# Shaping a nanobody against a STAS/SEC14 domain protein

The target is a STAS/SEC14 domain-containing protein from Oceanospirillaceae: MAYSVVKDGEGIISVTYKDKVDLAERYSAVSDACKHIDDIAAVRLLIDVREVVVNMTLNEQKTFGNFLANKYELSEAKVAVLHKSDNNPNQAIDTYAYMQGYHLVEFTDPGEARLWLKGAIA

The starting binder is a 121-residue nanobody: QVQLVESGGGLVQAGGSLRLSCAASGFTGSVWRMEWYRQAPGKEREGLRYIYSDGHGTRYADSVKGRFTISRDNAKNTVYLQMNSLKPEDTAVYYCNVIVVADDDTLSFYWGQGTQVTVSA

The predicted pose of the binder on its target:
Amino acid sequence: MAYSVVKDGEGIISVTYKDKVDLAERYSAVSDACKHIDDIAAVRLLIDVREVVVNMTLNEQKTFGNFLANKYELSEAKVAVLHKSDNNPNQAIDTYAYMQGYHLVEFTDPGEARLWLKGAIA
Amino acid sequence: QVQLVESGGGLVQAGGSLRLSCAASGFTGSVWRMEWYRQAPGKEREGLRYIYSDGHGTRYADSVKGRFTISRDNAKNTVYLQMNSLKPEDTAVYYCNVIVVADDDTLSFYWGQGTQVTVSA
């Protein structure tokens, strides 16, 4: 049950979830991503959920969404969520987070998501 | 029971316009997010654009950028998709999807039955 976290040469922190992912693994992924942050005002986060199977109750998804919205290190983050064109498995998490001011943007194209994160498109 | 009533589809010539509507009723709570999808024959379903109750939405899909506009009327719990400069490639079944947030913050997801849009050359 896996996630990976990498910061690339352009400074984008990419979190990739794959297969079954539970709440504890979600918390762990955020903790690992935050270790890459040098400047809270310049955080650019790519969340890849294209291959995830959510292993969380709706209440756990709510808890995680609220956690994201209240995470100090992510308070100024530019956040792209990358999902397959037919379904966003992260949709409940994304909804709860957005309701609390975590204004993520959803994408289906990885190139567009990265351009947006770099400020090359609006 | 929750109902999504989609309307405004039909046959139109290329270059024409259509306005789709989807009215949500029969729910308890508030309609937080409303979204349009489409599915052309032999293709995967494609999310077009969504809009939250605060009026903010995300980016349009590249294939419809600049041509389609989403809006909503919160008093009527209705979402609209204004489709301009229609192309034969826009021929598809268009689906409404809504997220309802109950008083206890429970999320419920509802899909409409779809409305056919056919764009002739």
């Amino acid at each position: 049950m896996a996630y990976s976290v990498v910061k690339d040469g352009e400074g984008i922190i990419s979190v990739t979830y794959k297969d079954k992912v539970d709440l504890a693994e979600r918390y762990s992924a955020v903790s690992d991503a935050c270790k890459h942050i040098d400047d809270i005002a310049a955080v650019r986060l790519l969340i890849d959920v294209r291959e995830v199977v959510v292993n969380m109750t709706l209440n756990e998804q709510k808890t995680f969404g609220n956690f994201l919205a209240n995470k100090y290190e992510l308070s100024e983050a530019k956040v792209a969520v990358l999902h397959k064109s037919d379904n966003n498995p992260n949709q409940a998490i994304d909804t709860y987070a957005y309701m609390q001011g975590y204004h993520l943007v959803e994408f289906t194209d990885p190139g567009e998501a990265r351009l947006w994160l770099k400020g090359a498109i609006a | 029971q929750v109902q999504l009533v989609e309307s405004g589809g039909g046959l139109v010539q290329a270059g024409g316009s259509l306005r789709l509507s989807c009215a949500a009723s029969g729910f308890t709570g508030s309609v937080w997010r409303m979204e349009w999808y489409r599915q052309a024959p032999g293709k995967e379903r494609e999310g077009l654009r969504y809009i939250y109750s605060d009026g903010h939405g995300t980016r349009y899909a590249d294939s419809v950028k600049g041509r389609f506009t989403i809006s909503r009327d919160n008093a009527k719990n209705t979402v609209y998709l204004q489709m301009n400069s229609l192309k034969p490639e826009d021929t598809a079944v268009y689906y409404c999807n809504v997220i309802v947030v109950a008083d206890d913050d429970t999320l419920s997801f509802y899909w409409g039955q779809g409305t056919q849009v056919t764009v002739s050359a």

Residues are numbered sequentially along each chain, without an antibody scheme. The site spans the target's helix from Gln91 to Met99, the strand around Glu106, the loop around Ser85, and helical Leu58, Lys62 and Glu112. All structures and outcomes here come from computational prediction of the interface, not from measurement.

## CDR2 and CDR3 along the helix

The first mutant is Tyr52Phe/Ile99Val. In CDR2, Tyr52 rests on the target's Tyr98; in CDR3, Ile99 rests on the target's Gln91. The predicted association is stronger than in the starting design, so both edits carry forward. Phe52 keeps the Tyr98 contact, while Val99 only grazes the helix. The binder's Glu35 and Asn97 now hydrogen-bond to Gln91, and its Asp54 meets Tyr98. The surfaces may settle together better, though neither edit can be credited alone.

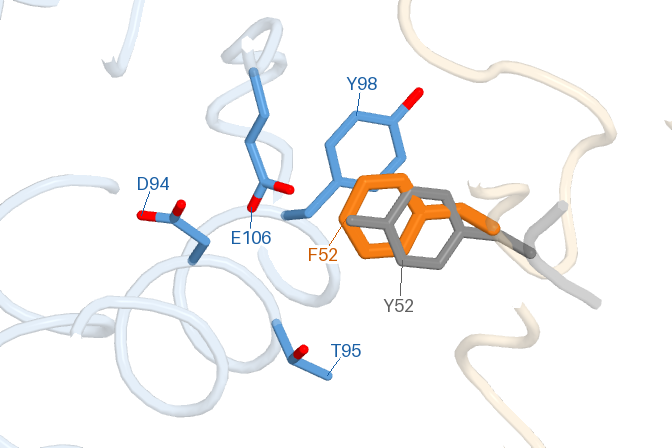
Tyr52Phe near target Asp94, Thr95, Tyr98 and Glu106, with the old side chain gray, the new one orange and target residues blue. Each close-up shows one of several predicted models, with close polar atoms joined by dashes; the text counts only contacts that most of the models share.

Val99Arg/Asp105Tyr replaces that valine and a CDR3 aspartate that forms a salt bridge with the target's Lys62. Introducing the pair sharply decreases predicted affinity. No reliable pose emerges, so crowding by arginine and loss of the charge pair are only possible explanations.

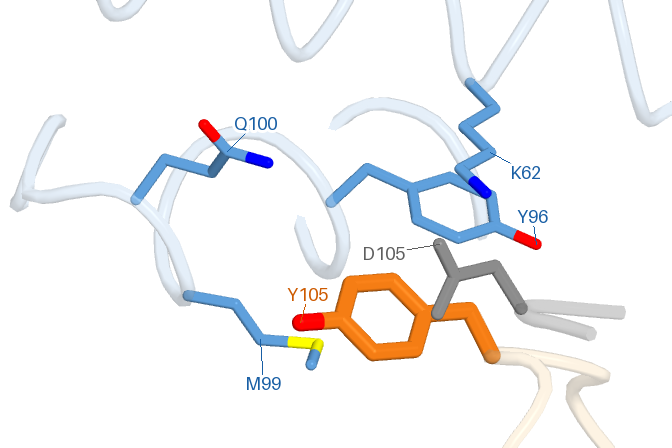
Asp105Tyr near target Lys62, Tyr96, Met99 and Gln100.

Phe52Val removes the ring lying against the target's Tyr98. Computed affinity falls far below that of the best design so far. Valine still touches Tyr98, but the hydrogen bonds from binder Glu35 to Gln91 and binder Asp54 to Tyr98 disappear. A short, branched side chain probably cannot support the same fit.

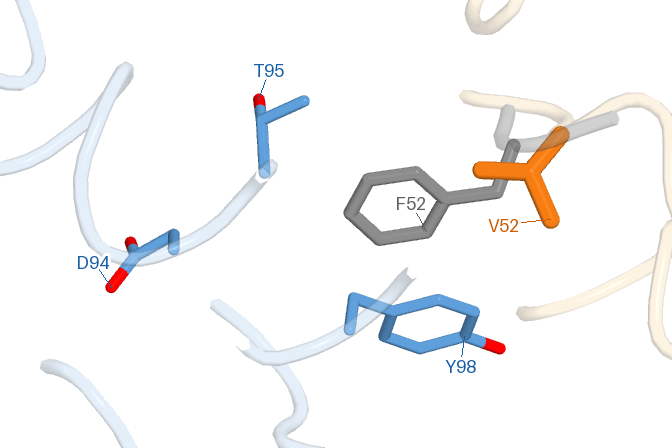
Phe52Val beside target Asp94, Thr95 and Tyr98.

Leu107His changes a CDR3 leucine nestled among the target's Leu58, Ala92, Thr95 and Tyr96. This binder is predicted to engage much less tightly. Histidine hydrogen-bonds to Tyr96 but gives up Ala92 and Thr95, and the binder's Val101 leaves the target's Met99. The largely nonpolar patch seems to suit leucine's shape and hydrophobicity better.

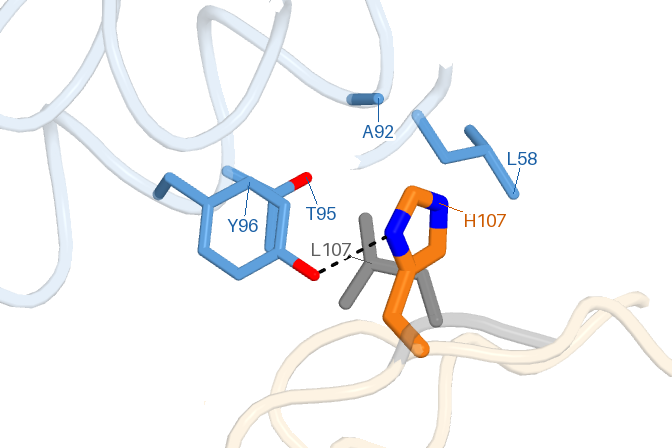
Leu107His among target Leu58, Ala92, Thr95 and Tyr96.

In Glu46Lys/Phe109Tyr, the framework glutamate being replaced just brushes the target's Ser85, and the CDR3 phenylalanine lies on the target's Gln91. The pair is predicted to disfavor complex formation. Both new residues keep the old contacts, which leaves the decline unexplained.

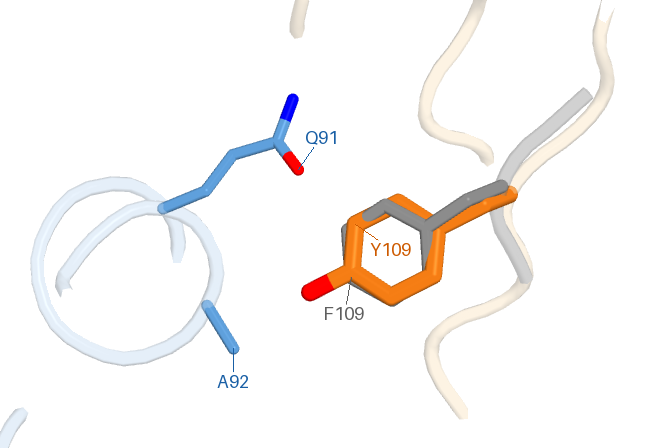
Phe109Tyr beside target Gln91 and Ala92.

Phe52Leu/Leu107Val alters the ring on the target's Tyr98 and the leucine in the nonpolar patch. The modelled association is far weaker. Leu52 still meets Tyr98, but Val107 reaches only the target's Tyr96, and binder Glu35 and Asn97 lose their bonds to Gln91. Both replacements may be too small.

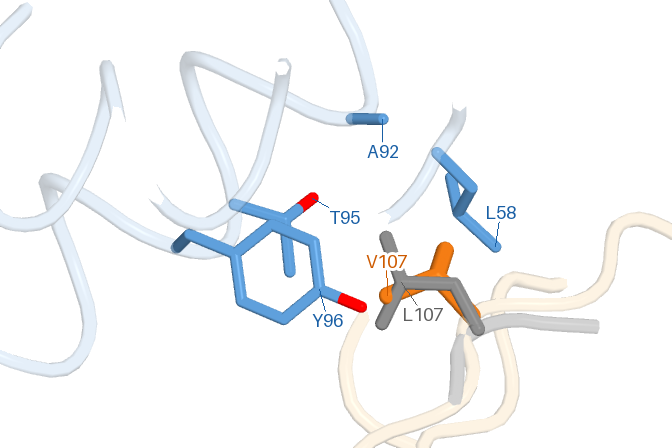
Leu107Val among target Leu58, Ala92, Thr95 and Tyr96.

Phe52His puts a different ring against the target's Tyr98. The edit decreases predicted affinity, though less severely than valine did. Histidine holds that contact, but the Gln91 bonds from binder Glu35 and Asn97 go. A flat ring apparently helps, yet this one may be too small and polar.

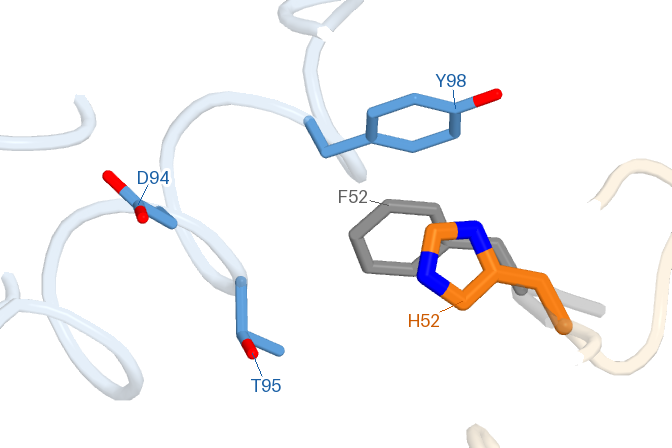
Phe52His beside target Asp94, Thr95 and Tyr98.

Phe109Asn replaces the phenylalanine lying on the target's Gln91. Predicted affinity rises, and this mutant becomes the best design so far. Asparagine hydrogen-bonds to Gln91, suggesting that the glutamine's amide prefers a compact polar partner to a ring.

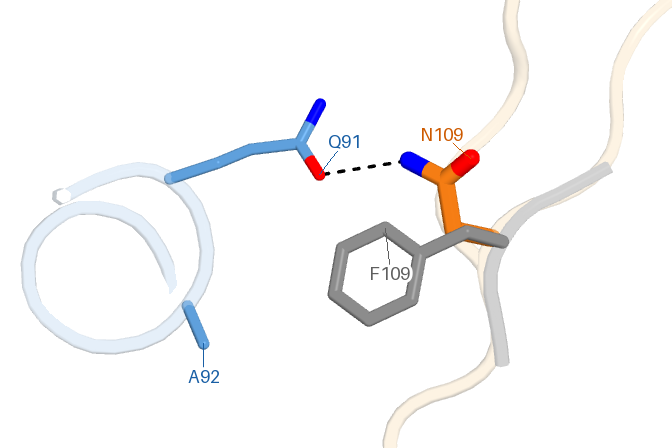
Phe109Asn beside target Gln91 and Ala92.

## CDR2 at the strand

Tyr50Phe/Asn97Lys changes a CDR2 tyrosine that lies against the target's Glu106 and hydrogen-bonds to its backbone, plus the asparagine bonded to the target's Gln91. This binder is expected to engage less tightly than the best design so far. Phe50 keeps the packing without the bond, Lys97 hardly reaches Gln91, and binder Glu35 also lets go of it. Either edit could be responsible.

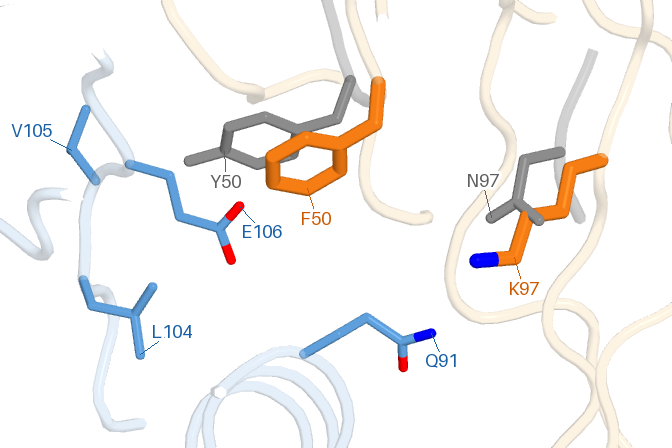
Tyr50Phe/Asn97Lys near target Gln91, Leu104, Val105 and Glu106.

Tyr50Asn swaps the same tyrosine on the target's Glu106 for a small amide. The computation suggests this disfavors complex formation. Asparagine scarcely contacts Glu106, probably being too short for either packing or the backbone bond.

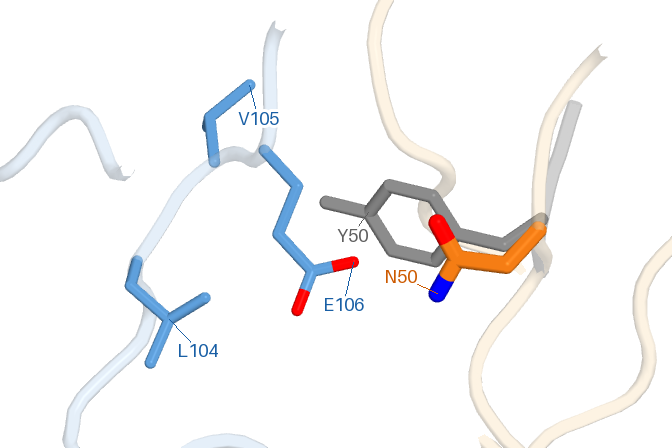
Tyr50Asn beside target Leu104, Val105 and Glu106.

Tyr50His offers the target's Glu106 a polar ring instead. The predicted association is weaker. Histidine packs there but makes no backbone bond. All the replacements at 50 lose that bond, so tyrosine's hydroxyl and reach likely matter.

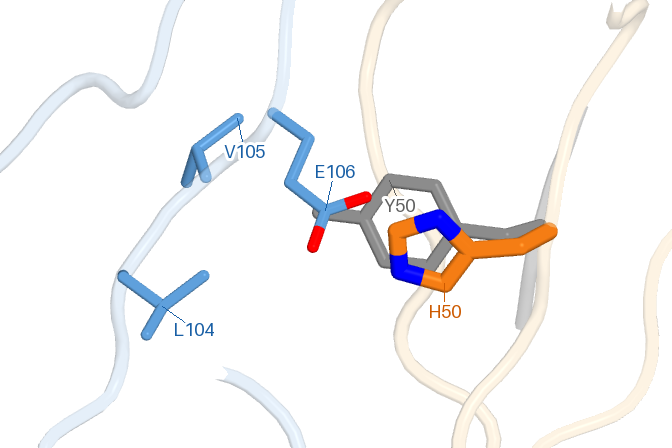
Tyr50His beside target Leu104, Val105 and Glu106.

## The helical face and neighboring framework

Phe52Leu/Asp105Thr changes the binder's partners for target Tyr98 and Lys62. Introducing them greatly decreases modelled affinity. Leu52 stays on Tyr98, and Thr105 keeps its Lys62 packing and backbone bond to the target's Tyr96, but the salt bridge goes, as do the Gln91 bonds from binder Glu35 and Asn97. Losing the ring and losing the charge may both contribute.

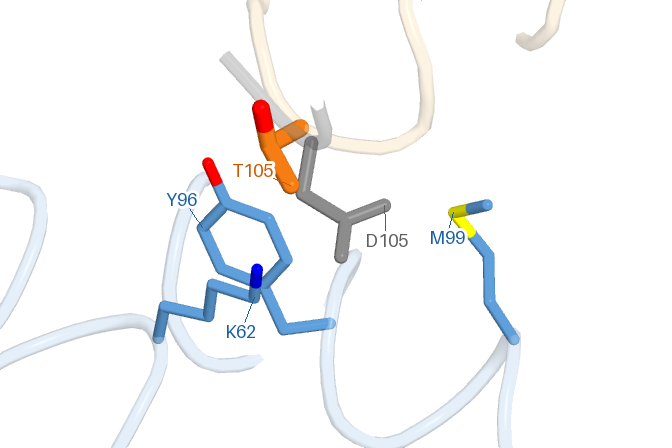
Asp105Thr near target Lys62, Tyr96 and Met99.

Phe52Leu/Leu107Ser replaces the ring on the target's Tyr98 and the leucine bridging its Leu58 and Tyr96. Predicted affinity falls steeply. The binder cannot be placed with confidence; plausibly, too much nonpolar surface has gone.

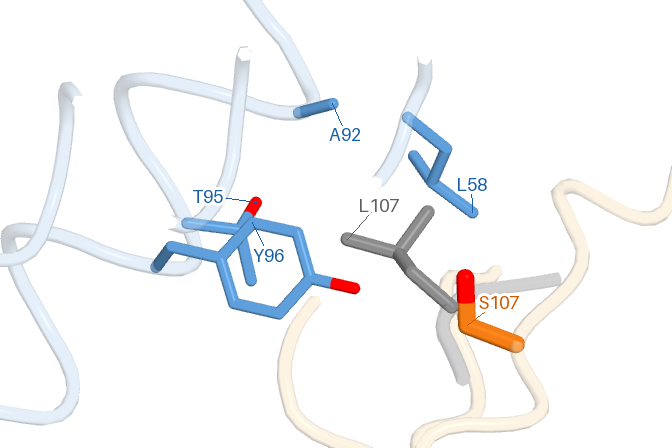
Leu107Ser, laid onto the earlier design's pose, among target Leu58, Ala92, Thr95 and Tyr96.

Phe52Ser puts a small polar residue in place of the ring on the target's Tyr98. This binder is predicted to engage far less tightly. Serine still touches Tyr98, but binder Tyr50 loses its bond to the target's Glu106 backbone. Bulk at 52 may help position the rest of CDR2.

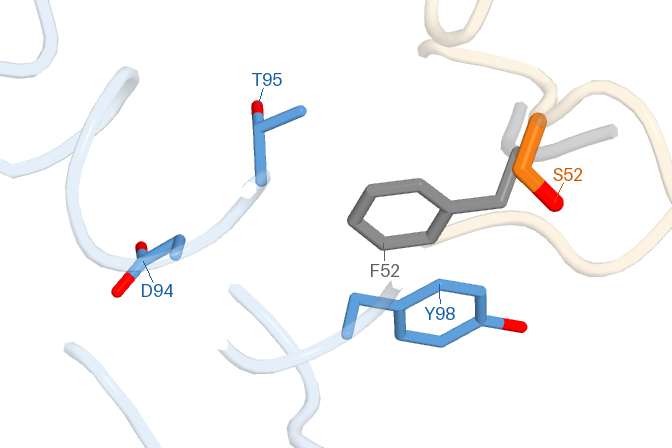
Phe52Ser beside target Asp94, Thr95 and Tyr98.

Gly47Tyr/Phe52Trp enlarges that ring and a framework glycine whose backbone bonds to the target's Ser85. The pair is predicted to favor complex formation, and both edits are kept. Tyr47 retains the bond and packs against target His83 and Ser85, while Trp52 spreads across target Asp94, Thr95 and Tyr98. The added surface probably outweighs the lost bond from binder Asn97 to Gln91, though each edit's share is unknown.

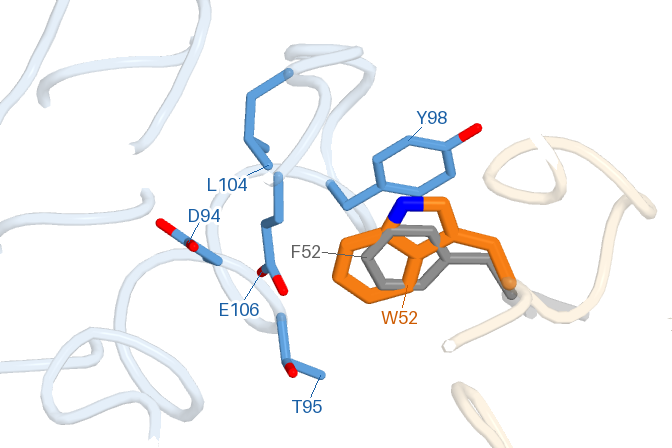
Phe52Trp near target Asp94, Thr95, Tyr98, Leu104 and Glu106.

Arg49Ser changes a framework arginine with no persistent target contact. The predicted association is stronger, making this the best design so far. Serine has no steady contact either, but nearby Tyr47 shifts its packing from the target's Ser85 to Asp86. The effect is presumably indirect; the contacts do not settle why.

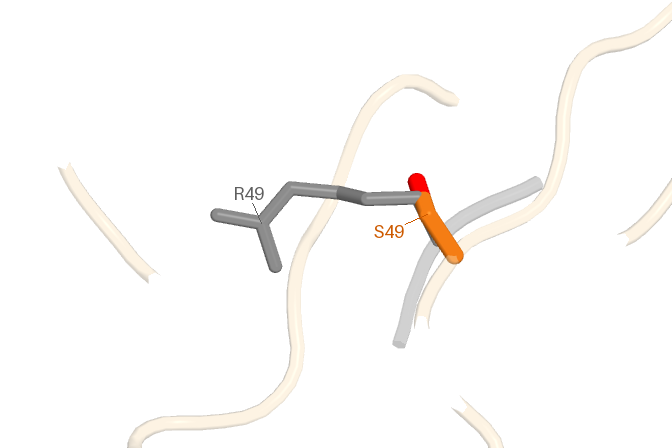
Arg49Ser, with no target residue close enough to be drawn.

Trp52Met/Val99Leu replaces the tryptophan covering target Asp94, Thr95 and Tyr98, and the valine skimming target Gln91 and Thr95. Introducing both decreases expected affinity by a wide margin. Leu99 packs on Gln91, while Met52 loses Asp94. That fits a preference for a broad ring at 52, although leucine may share the cost.

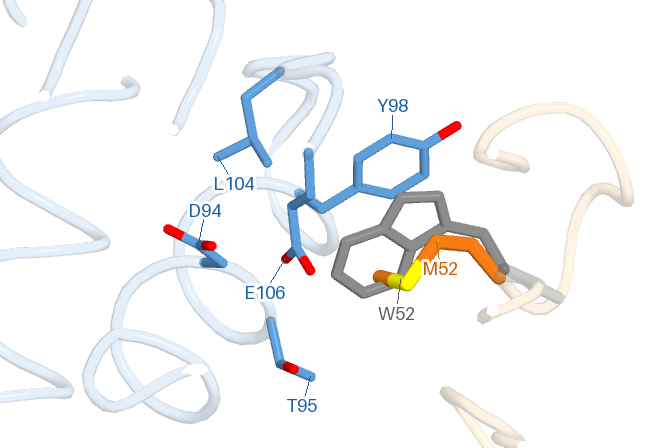
Trp52Met near target Asp94, Thr95, Tyr98, Leu104 and Glu106.

Val99Thr/Leu107Asn makes polar both the valine near the target's Gln91 and the leucine in the nonpolar patch. Computed affinity drops sharply. Thr99 hydrogen-bonds to Gln91 while binder Glu35 stops doing so, and Asn107 loses the target's Thr95. Burying an amide in that patch is probably costly, though the edits are not separated.

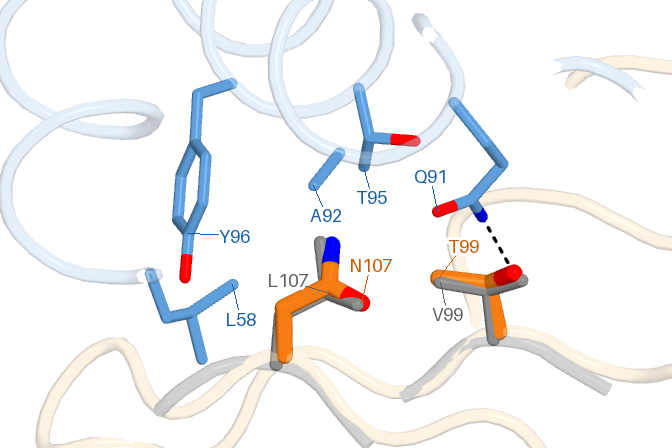
Leu107Asn and Val99Thr near target Leu58, Gln91, Ala92, Thr95 and Tyr96.

## What the target wants

The best design overall carries Gly47Tyr/Arg49Ser/Tyr52Trp/Ile99Val/Phe109Asn. It has a confidently modelled interface and is predicted to bind far better than the start: QVQLVESGGGLVQAGGSLRLSCAASGFTGSVWRMEWYRQAPGKEREYLSYIWSDGHGTRYADSVKGRFTISRDNAKNTVYLQMNSLKPEDTAVYYCNVVVVADDDTLSNYWGQGTQVTVSA

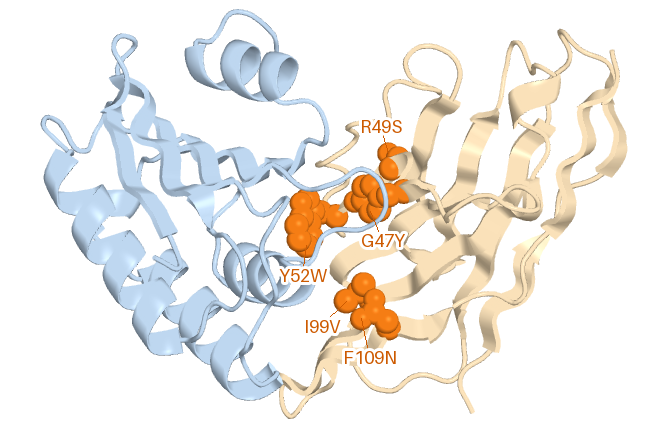
The final complex, with the target pale blue, the binder pale orange and side chains that differ from the start as orange spheres.

The predictions favor a large aromatic at binder position 52 against the target's Tyr98, leucine at 107 in the patch between the target's Leu58 and Tyr96, tyrosine at 50 to reach the target's Glu106 backbone, and asparagine at 109 to bond with the target's Gln91. Serine is preferred to arginine at 49. Tyr47 on the target's loop, Val99 near its helix and Asp105 opposite its Lys62 also look worth keeping, though these positions changed only in pairs. Salt bridges from binder Arg33 to target Glu106, and binder Arg59 and Lys65 to target Glu112, are present but untested.

The predictions argue against small or aliphatic residues at 52, shorter or polar ones at 107, and losing tyrosine's hydroxyl at 50. An added hydrogen bond is unlikely to repay the loss of well-fitted nonpolar packing.